Student: The target is a HigA family antidote from Pseudomonadota, the antitoxin of a toxin–antitoxin module. Where does this 84-residue minibinder sit on it?

Target: MSNSLIIKTITEDTTMMHSYPHPGEILKETVFTPLHLSVTDAAERLSMSRVALSRVLNGKAGISPDLALRLEKAGVSTARFWINLQANYDLWLARQHEQPSVRPLQATAA

Starting binder: MSKLAKELVKAAEKYFPKLENAPEKDKEKNAQFYATKFSLEEDPLVKKYGYKGGKEFPDKTGFDADDFLNLTAEEFIEKIKKAA

In silico complex, binder last:
């Protein structure tokens, strides 16, 4: 099989998919950037390590329920909103690959 | 309309036209972005005025990030009026 065909197939699949924003990048763009928050200072205020917060803001880690609760406590939206934002991303990501065959768990109605 | 509902409708009317004017390929990205901007404006207003039944936003009202993708502006405004 040709490397050209494999590269072409991967490229076409990648370019045909919509870009879906990671919740951490949205948090950075909607909260951190407009408020000019330093990651170090914000991590201290949120009671988390700077490394952990940086990973979230760079799309390398998700918004955990603990972080969502701390964001709410810190006055930036609700925990429920951040959890929903993360869930939407996780669902979108899962939809990007095929699922195996699945049979119904409920009886089929007539 | 309640004072909360009036303020939230103003915010929705600011953000839905921006989403509707975006290219279709960017609609999911922009919907999540503008839903977040709306929620950030909503939070202080809800703390000040409160929703019907209390100040807790999401569990009773059903607002979430997908509303900007799945609802028209008119449908979303109707949710606001029912919740606020």
């Amino acid at each position: 099989m040709s490397n050209s065909l494999i590269i072409k197939t991967i490229t076409e699949d990648t370019t045909m998919m919509h870009s879906y924003p990671h919740p951490g990048e949205i948090l950075k763009e909607t909260v951190f950037t407009p408020l000019h928050l330093s990651v170090t200072d914000a991590a201290e205020r949120l009671s988390m390590s700077r490394v952990a917060l940086s990973r979230v803001l760079n799309g390398k880690a998700g918004i955990s329920p603990d972080l969502a609760l701390r964001l709410e406590k810190a006055g930036v939206s609700t925990a429920r909103f951040w959890i929903n934002l993360q869930a939407n991303y996780d669902l979108w990501l899962a939809r990007q690959h095929e699922q195996p065959s699945v049979r119904p768990l409920q009886a089929t109605a007539a | 309309m309640s004072k909360l509902a009036k303020e939230l409708v103003k915010a929705a009317e600011k953000y839905f036209p921006k989403l509707e004017n975006a290219p279709e390929k960017d609609k999911e990205k922009n919907a999540q972005f503008y839903a977040t901007k709306f929620s950030l404006e909503e939070d202080p207003l809800v703390k000040k005025y409160g929703y019907k039944g209390g100040k807790e936003f999401p569990d009773k009202t059903g607002f979430d990030a997908d509303d900007f993708l799945n609802l028209t502006a008119e449908e979303f405004i109707e949710k606001i009026k029912k919740a606020a």

Tutor: On a patch of helices and loops, where target Ile26, Thr30, Val31, Phe81, Trp82 and Leu85 form a largely nonpolar surface, bordered by Tyr20, Ser77 and Arg80. All structures and binding changes here are computed predictions, not laboratory measurements. Each mutant is compared with the parent, the best binder so far, and only an improvement replaces it.

Student: What is the expected effect of swapping lysine 47 to tyrosine and alanine 65 to methionine? Binder Lys47, in helix 2, has no steady contact; Ala65, in helix 4, touches target Phe81.

Tutor: They are expected to diminish binding. No reliable pose emerges, and neither swap can be singled out.

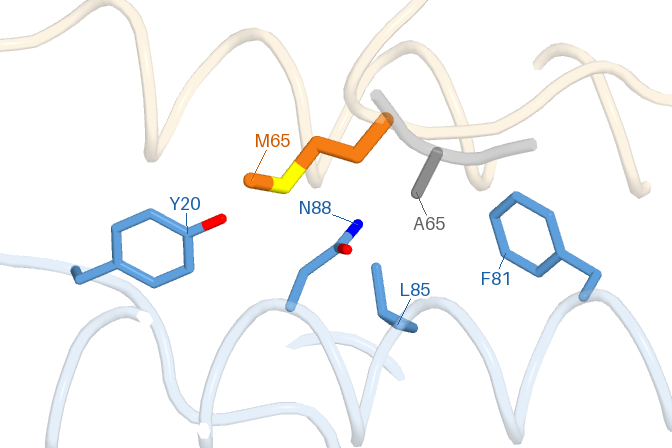
Alanine 65 to methionine near target Phe81 and Leu85, with the old side chain gray, the new orange and target residues blue. These views use one predicted model apiece and draw its polar contacts as dashes; the discussion ignores those that don't recur across predictions.

Student: Would threonine 36 to lysine, with lysine 47 to threonine, loosen the hold? Binder Thr36, in helix 2, nestles among target Ile26, Thr30, Phe81 and Trp82.

Tutor: Yes, the predicted hold loosens. The placement is uncertain, but burying a charge in that pocket could be costly.

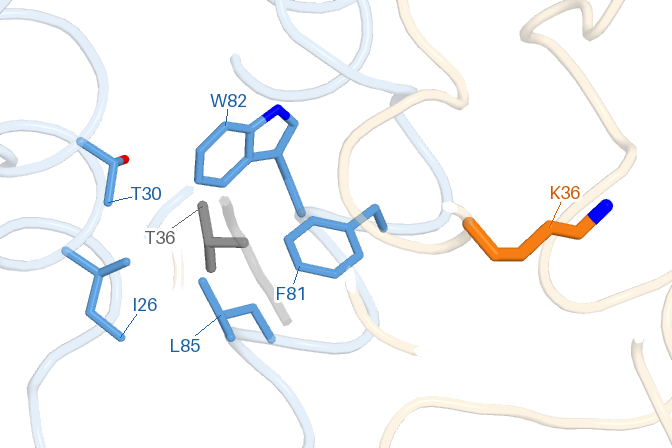
Threonine 36 to lysine among target Ile26, Thr30, Phe81 and Trp82.

Student: Would glutamine 32 to methionine plus phenylalanine 57 to lysine make the binder better? Its Gln32, in helix 2, hydrogen-bonds to target Tyr20 and touches Pro21 and Leu85; its Phe57, in helix 3, meets target Thr78.

Tutor: Probably not; it looks worse. Losing the hydrogen bond may matter, though no dependable structure shows this.

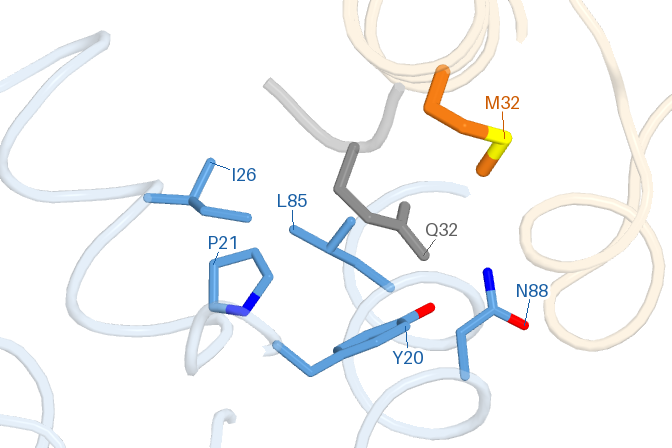
Glutamine 32 to methionine near target Tyr20 and Pro21.

Student: I need a binder at least as good as the parent. Does leucine 40 to tryptophan clear that bar? This helix 2 leucine rests against target Thr30, Val31 and Val76.

Tutor: No, it is predicted to fall short. It finds no convincing pose, perhaps because tryptophan is too bulky.

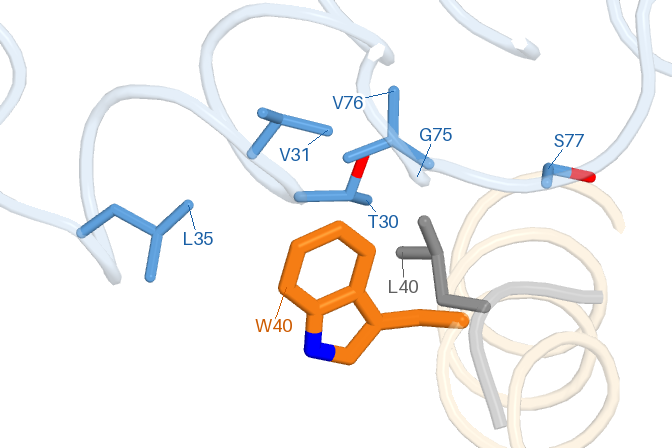
Leucine 40 to tryptophan beside target Thr30, Val31 and Val76.

Student: Would binding be better or worse after proline 58 to asparagine? The proline, in helix 3, touches target Thr78.

Tutor: Neither; it is predicted to be similar. Asparagine grazes target Arg80 and the binder shifts. Its Lys55 reaches target Glu72 while its Asp66 loses a hydrogen bond, possibly an even trade.

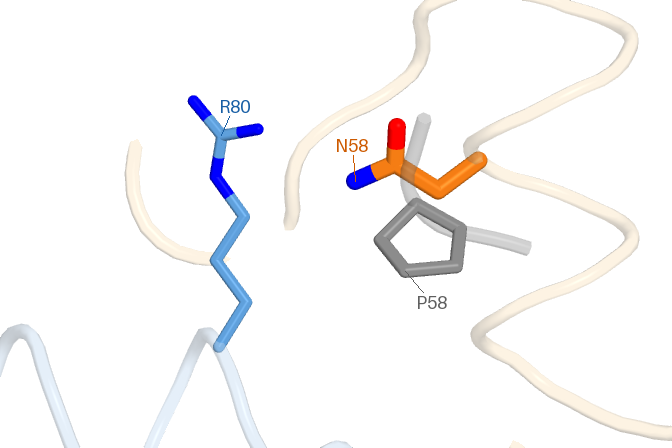
Proline 58 to asparagine near target Arg80.

Student: What should I expect from aspartate 66 to phenylalanine? In the parent, this helix 4 aspartate hydrogen-bonds to target Asn88.

Tutor: It is expected to enhance binding greatly, and becomes the parent. The ring lies against target Phe81, Asn84 and Leu85, and a shifted pose brings binder Lys55 to target Glu72. Covering nonpolar surface apparently outweighs the lost bond.

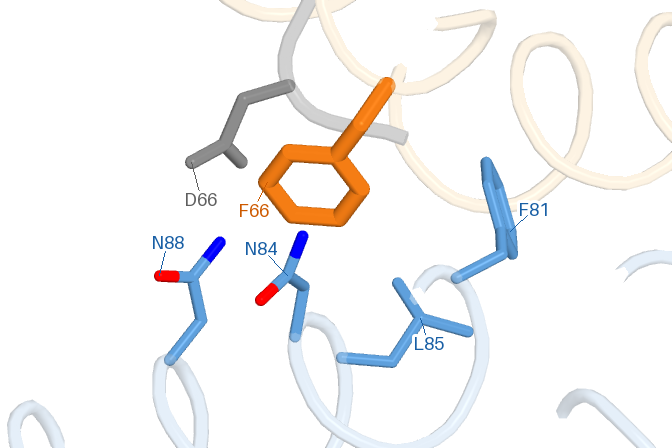
Aspartate 66 to phenylalanine beside target Phe81, Asn84, Leu85 and Asn88.

Student: Would glutamine 32 to alanine with threonine 36 to valine loosen the hold? The glutamine now touches target Tyr20 and Pro21, and the threonine occupies its pocket.

Tutor: Yes, the modelled hold loosens sharply, leaving no trustworthy pose. Both swaps remove polar groups, but their effects cannot be separated.

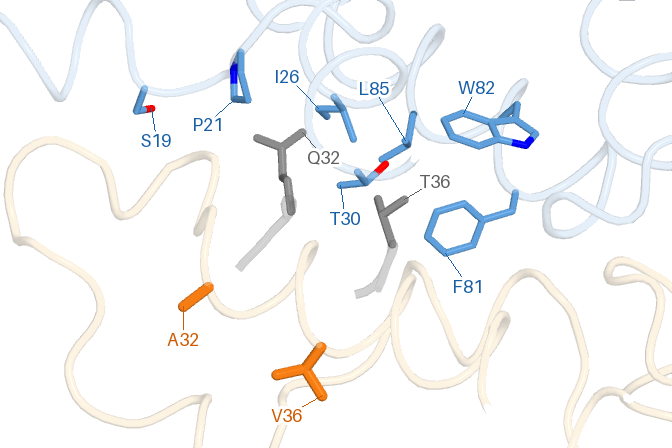
Glutamine 32 to alanine and threonine 36 to valine near target Pro21, Ile26 and Phe81.

Student: Would aspartate 64 to phenylalanine improve the binder? This loop residue only brushes target Arg80.

Tutor: Probably not; it looks far worse. Without a reliable pose the cause is unclear, though aspartate might support the loop or complement the arginine's charge.

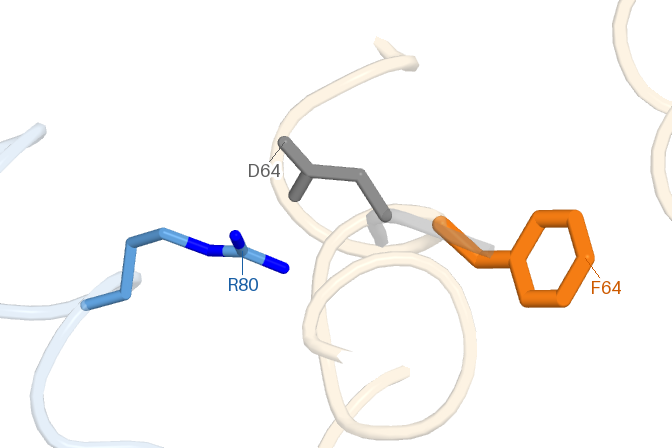
Aspartate 64 to phenylalanine near target Arg80.

Student: Does leucine 40 to valine at least match the parent? The leucine still contacts target Thr30, Val31 and Val76.

Tutor: Yes, it surpasses it in the predictions and is carried forward. Valine lightly touches those residues and target Ser77, while binder Phe33 trades target Thr30 for Glu25. Together with the tryptophan result, this suggests limited room.

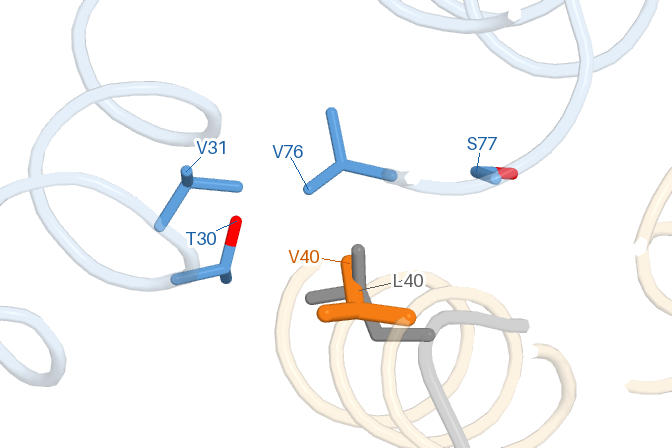
Leucine 40 to valine beside target Thr30, Val31, Val76 and Ser77.

Student: Is binding better or worse after glutamine 32 to lysine? The glutamine currently leans on target Tyr20.

Tutor: Far worse, the prediction says. No clear pose results; a longer, positive side chain may suit this spot poorly.

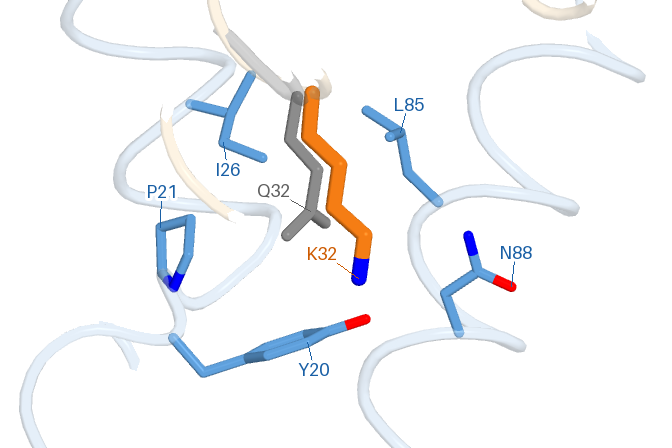
Glutamine 32 to lysine near target Tyr20, Pro21 and Ile26.

Student: What is the expected effect of glutamate 28 to aspartate with threonine 36 to lysine? The helix 2 glutamate touches target Tyr20; the threonine retains its pocket contacts.

Tutor: They are expected to diminish binding greatly. The placement is again unresolved. Lysine in the pocket is a recurring suspect, though always with another swap.

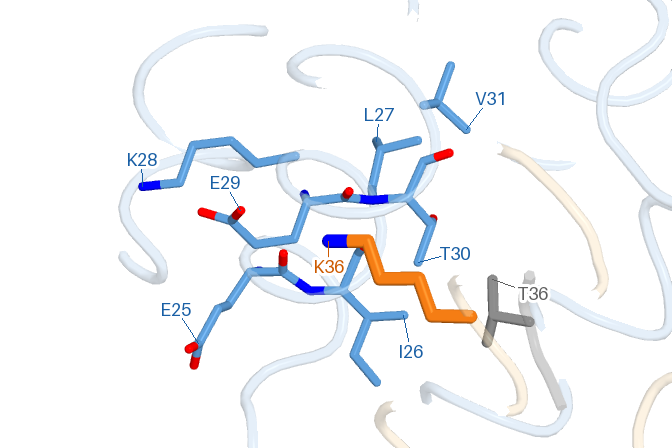
Threonine 36 to lysine near target Ile26, Glu29 and Thr30.

Student: Would phenylalanine 33 to valine plus threonine 36 to isoleucine weaken the grip? Binder Phe33, a helical turn from the pocket threonine, contacts target Pro21, Glu25, Ile26 and Glu29.

Tutor: Yes, the predicted grip is much weaker. Both new residues touch target Thr30, and the isoleucine keeps target Phe81 and Trp82 but misses Ile26. The binder shifts and its Gln32 leaves target Tyr20, suggesting helix 2 sits less well.

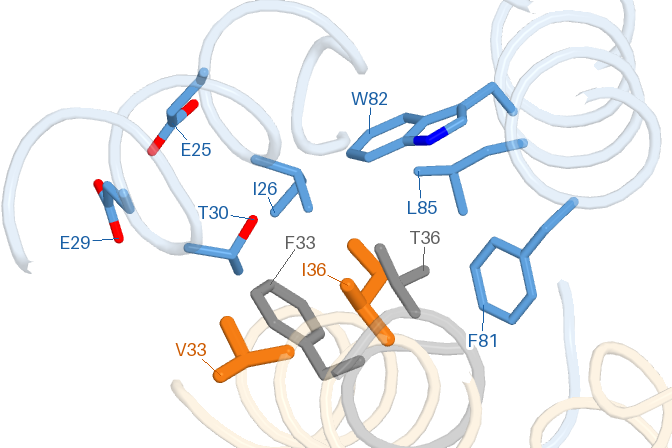
Phenylalanine 33 to valine and threonine 36 to isoleucine near target Thr30, Phe81 and Trp82.

Student: Would phenylalanine 33 to isoleucine with glycine 54 to serine be an improvement? The phenylalanine has those same contacts; the glycine, in helix 3, skims target Thr78.

Tutor: Probably, yes, and both enter the parent. In a shifted pose, isoleucine touches target Glu29 and serine hydrogen-bonds to the backbone of target Ser77. That bond may help, but either swap could be responsible.

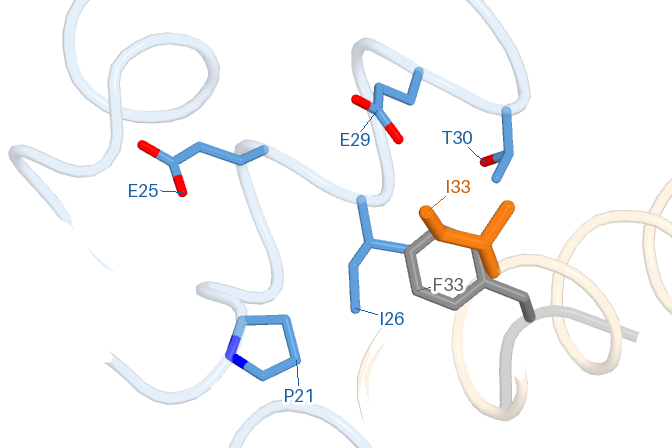
Phenylalanine 33 to isoleucine near target Pro21, Ile26 and Glu29.

Student: Does threonine 36 to isoleucine with serine 39 to alanine meet the new bar? The threonine still fills its pocket; the serine, also in helix 2, hydrogen-bonds to target Ser77 and touches Phe81.

Tutor: No, it is predicted to fall far short, with no credible pose. Crowding the pocket or removing the serine's hydroxyl could explain it.

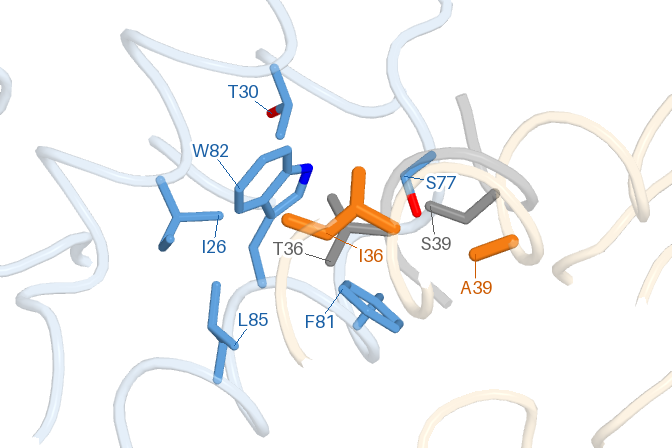
Threonine 36 to isoleucine and serine 39 to alanine near target Ser77, Phe81 and Trp82.

Student: Better or worse after glutamine 32 to glutamate and lysine 55 to threonine? The glutamine hydrogen-bonds to target Tyr20 and touches Pro21 and Ile26; the helix 3 lysine meets target Glu72.

Tutor: Much worse, as modelled. Yet glutamate hydrogen-bonds to target Tyr20 and Asn88, and threonine still touches target Glu72, so contacts hardly explain it. Partly burying a charge, or losing lysine's attraction to that glutamate, might.

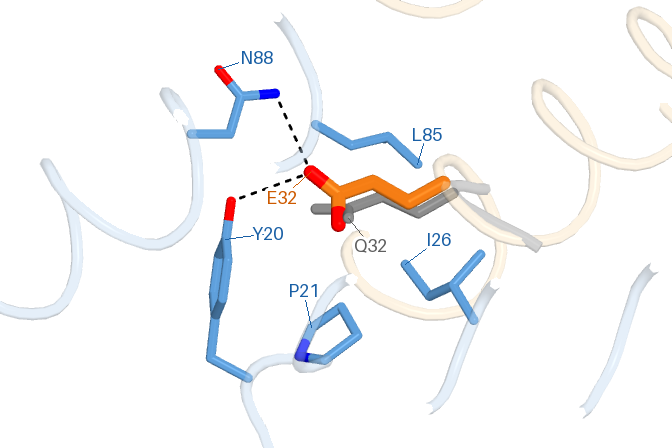
Glutamine 32 to glutamate near target Tyr20, Leu85 and Asn88.

Student: What should aspartate 43 to serine with proline 58 to glutamate do? The aspartate, in helix 2, just reaches target Gly75, and the proline grazes target Thr78.

Tutor: They are expected to enhance binding, and both are kept. Serine bonds to the backbone of target Ser77, replacing binder Ser54 in that role, and glutamate forms a salt bridge with target Arg80. The pose shifts, settling binder Val40 against target Val31 and Trp82. Any of these could contribute.

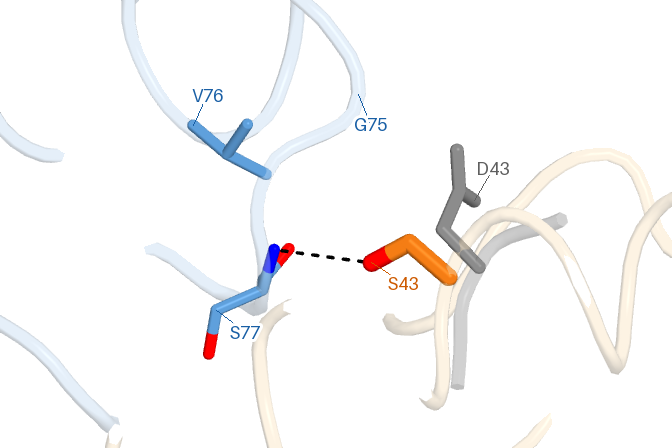
Aspartate 43 to serine beside target Gly75, Val76 and Ser77.

Student: Would lysine 29 to glutamine with serine 39 to leucine loosen the hold? The helix 2 lysine touches target Ser19 and Pro21; the serine still bonds to target Ser77.

Tutor: Yes, the computed hold loosens greatly. Glutamine retains target Pro21, while leucine touches target Phe81 but cannot make the serine's bond. Binder Ala65 and Phe66 lose target Phe81 and Leu85 respectively, hinting at crowding.

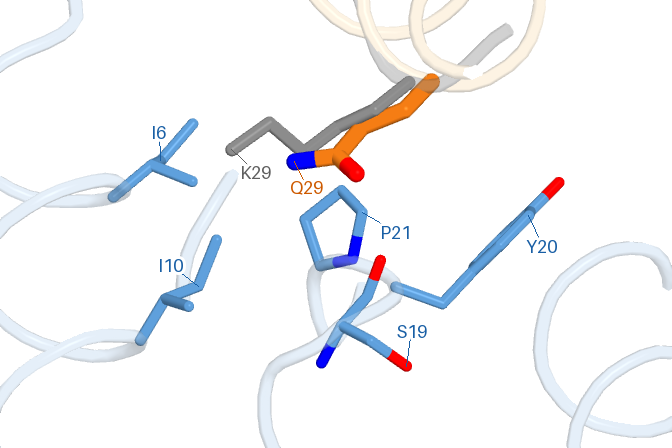
Lysine 29 to glutamine near target Ser19 and Pro21.

Student: Would glutamate 28 to lysine make the binder better? The glutamate rests on target Tyr20.

Tutor: Probably not; it looks unchanged, so the parent stays. Lysine rests on the same ring, suggesting that the sign of the charge matters little here.

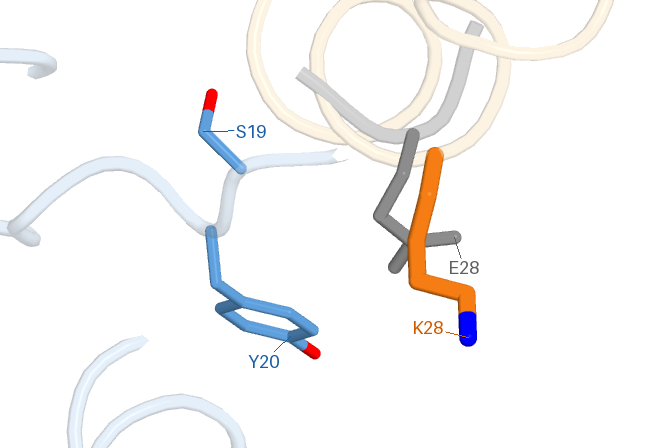
Glutamate 28 to lysine beside target Ser19 and Tyr20.

Student: Which design ranks best overall?

Tutor: The binder carrying Ile33, Val40, Ser43, Ser54, Glu58 and Phe66. Its interface is confidently modelled, and it is predicted to bind far better than the start.

Its sequence: MSKLAKELVKAAEKYFPKLENAPEKDKEKNAQIYATKFSVEESPLVKKYGYKGSKEFEDKTGFDAFDFLNLTAEEFIEKIKKAA

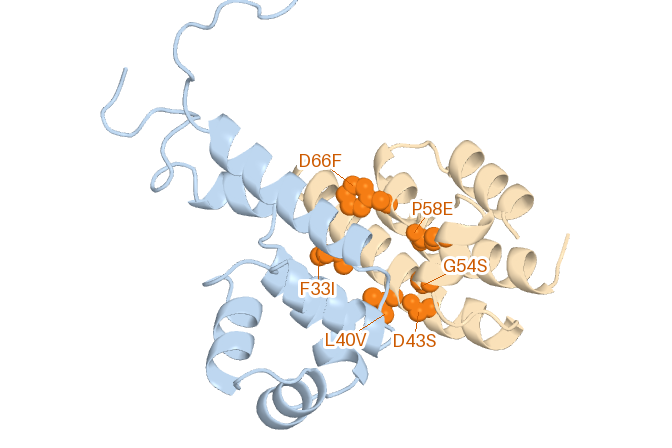
The final complex, with the target pale blue, the binder pale orange and side chains that differ from the start as orange spheres.

Student: So what does this target want from a binder?

Tutor: The predictions favor an aromatic ring at binder position 66, over target Phe81 and Leu85, and a compact nonpolar residue at binder position 40. Single swaps support both. They also favor keeping binder Gln32 against target Tyr20, binder Thr36 in the pocket by target Trp82, and binder Ser39 bonded to target Ser77, although the last two rest on paired swaps.

Pairs likewise support binder Ile33 with Ser54, and Ser43 with Glu58, placing small hydroxyl side chains near target Ser77 and an acid opposite target Arg80. On the binder, the predictions discourage charge at 32, tryptophan at 40, phenylalanine at 64 and, less certainly, larger or nonpolar replacements at 36 and 39.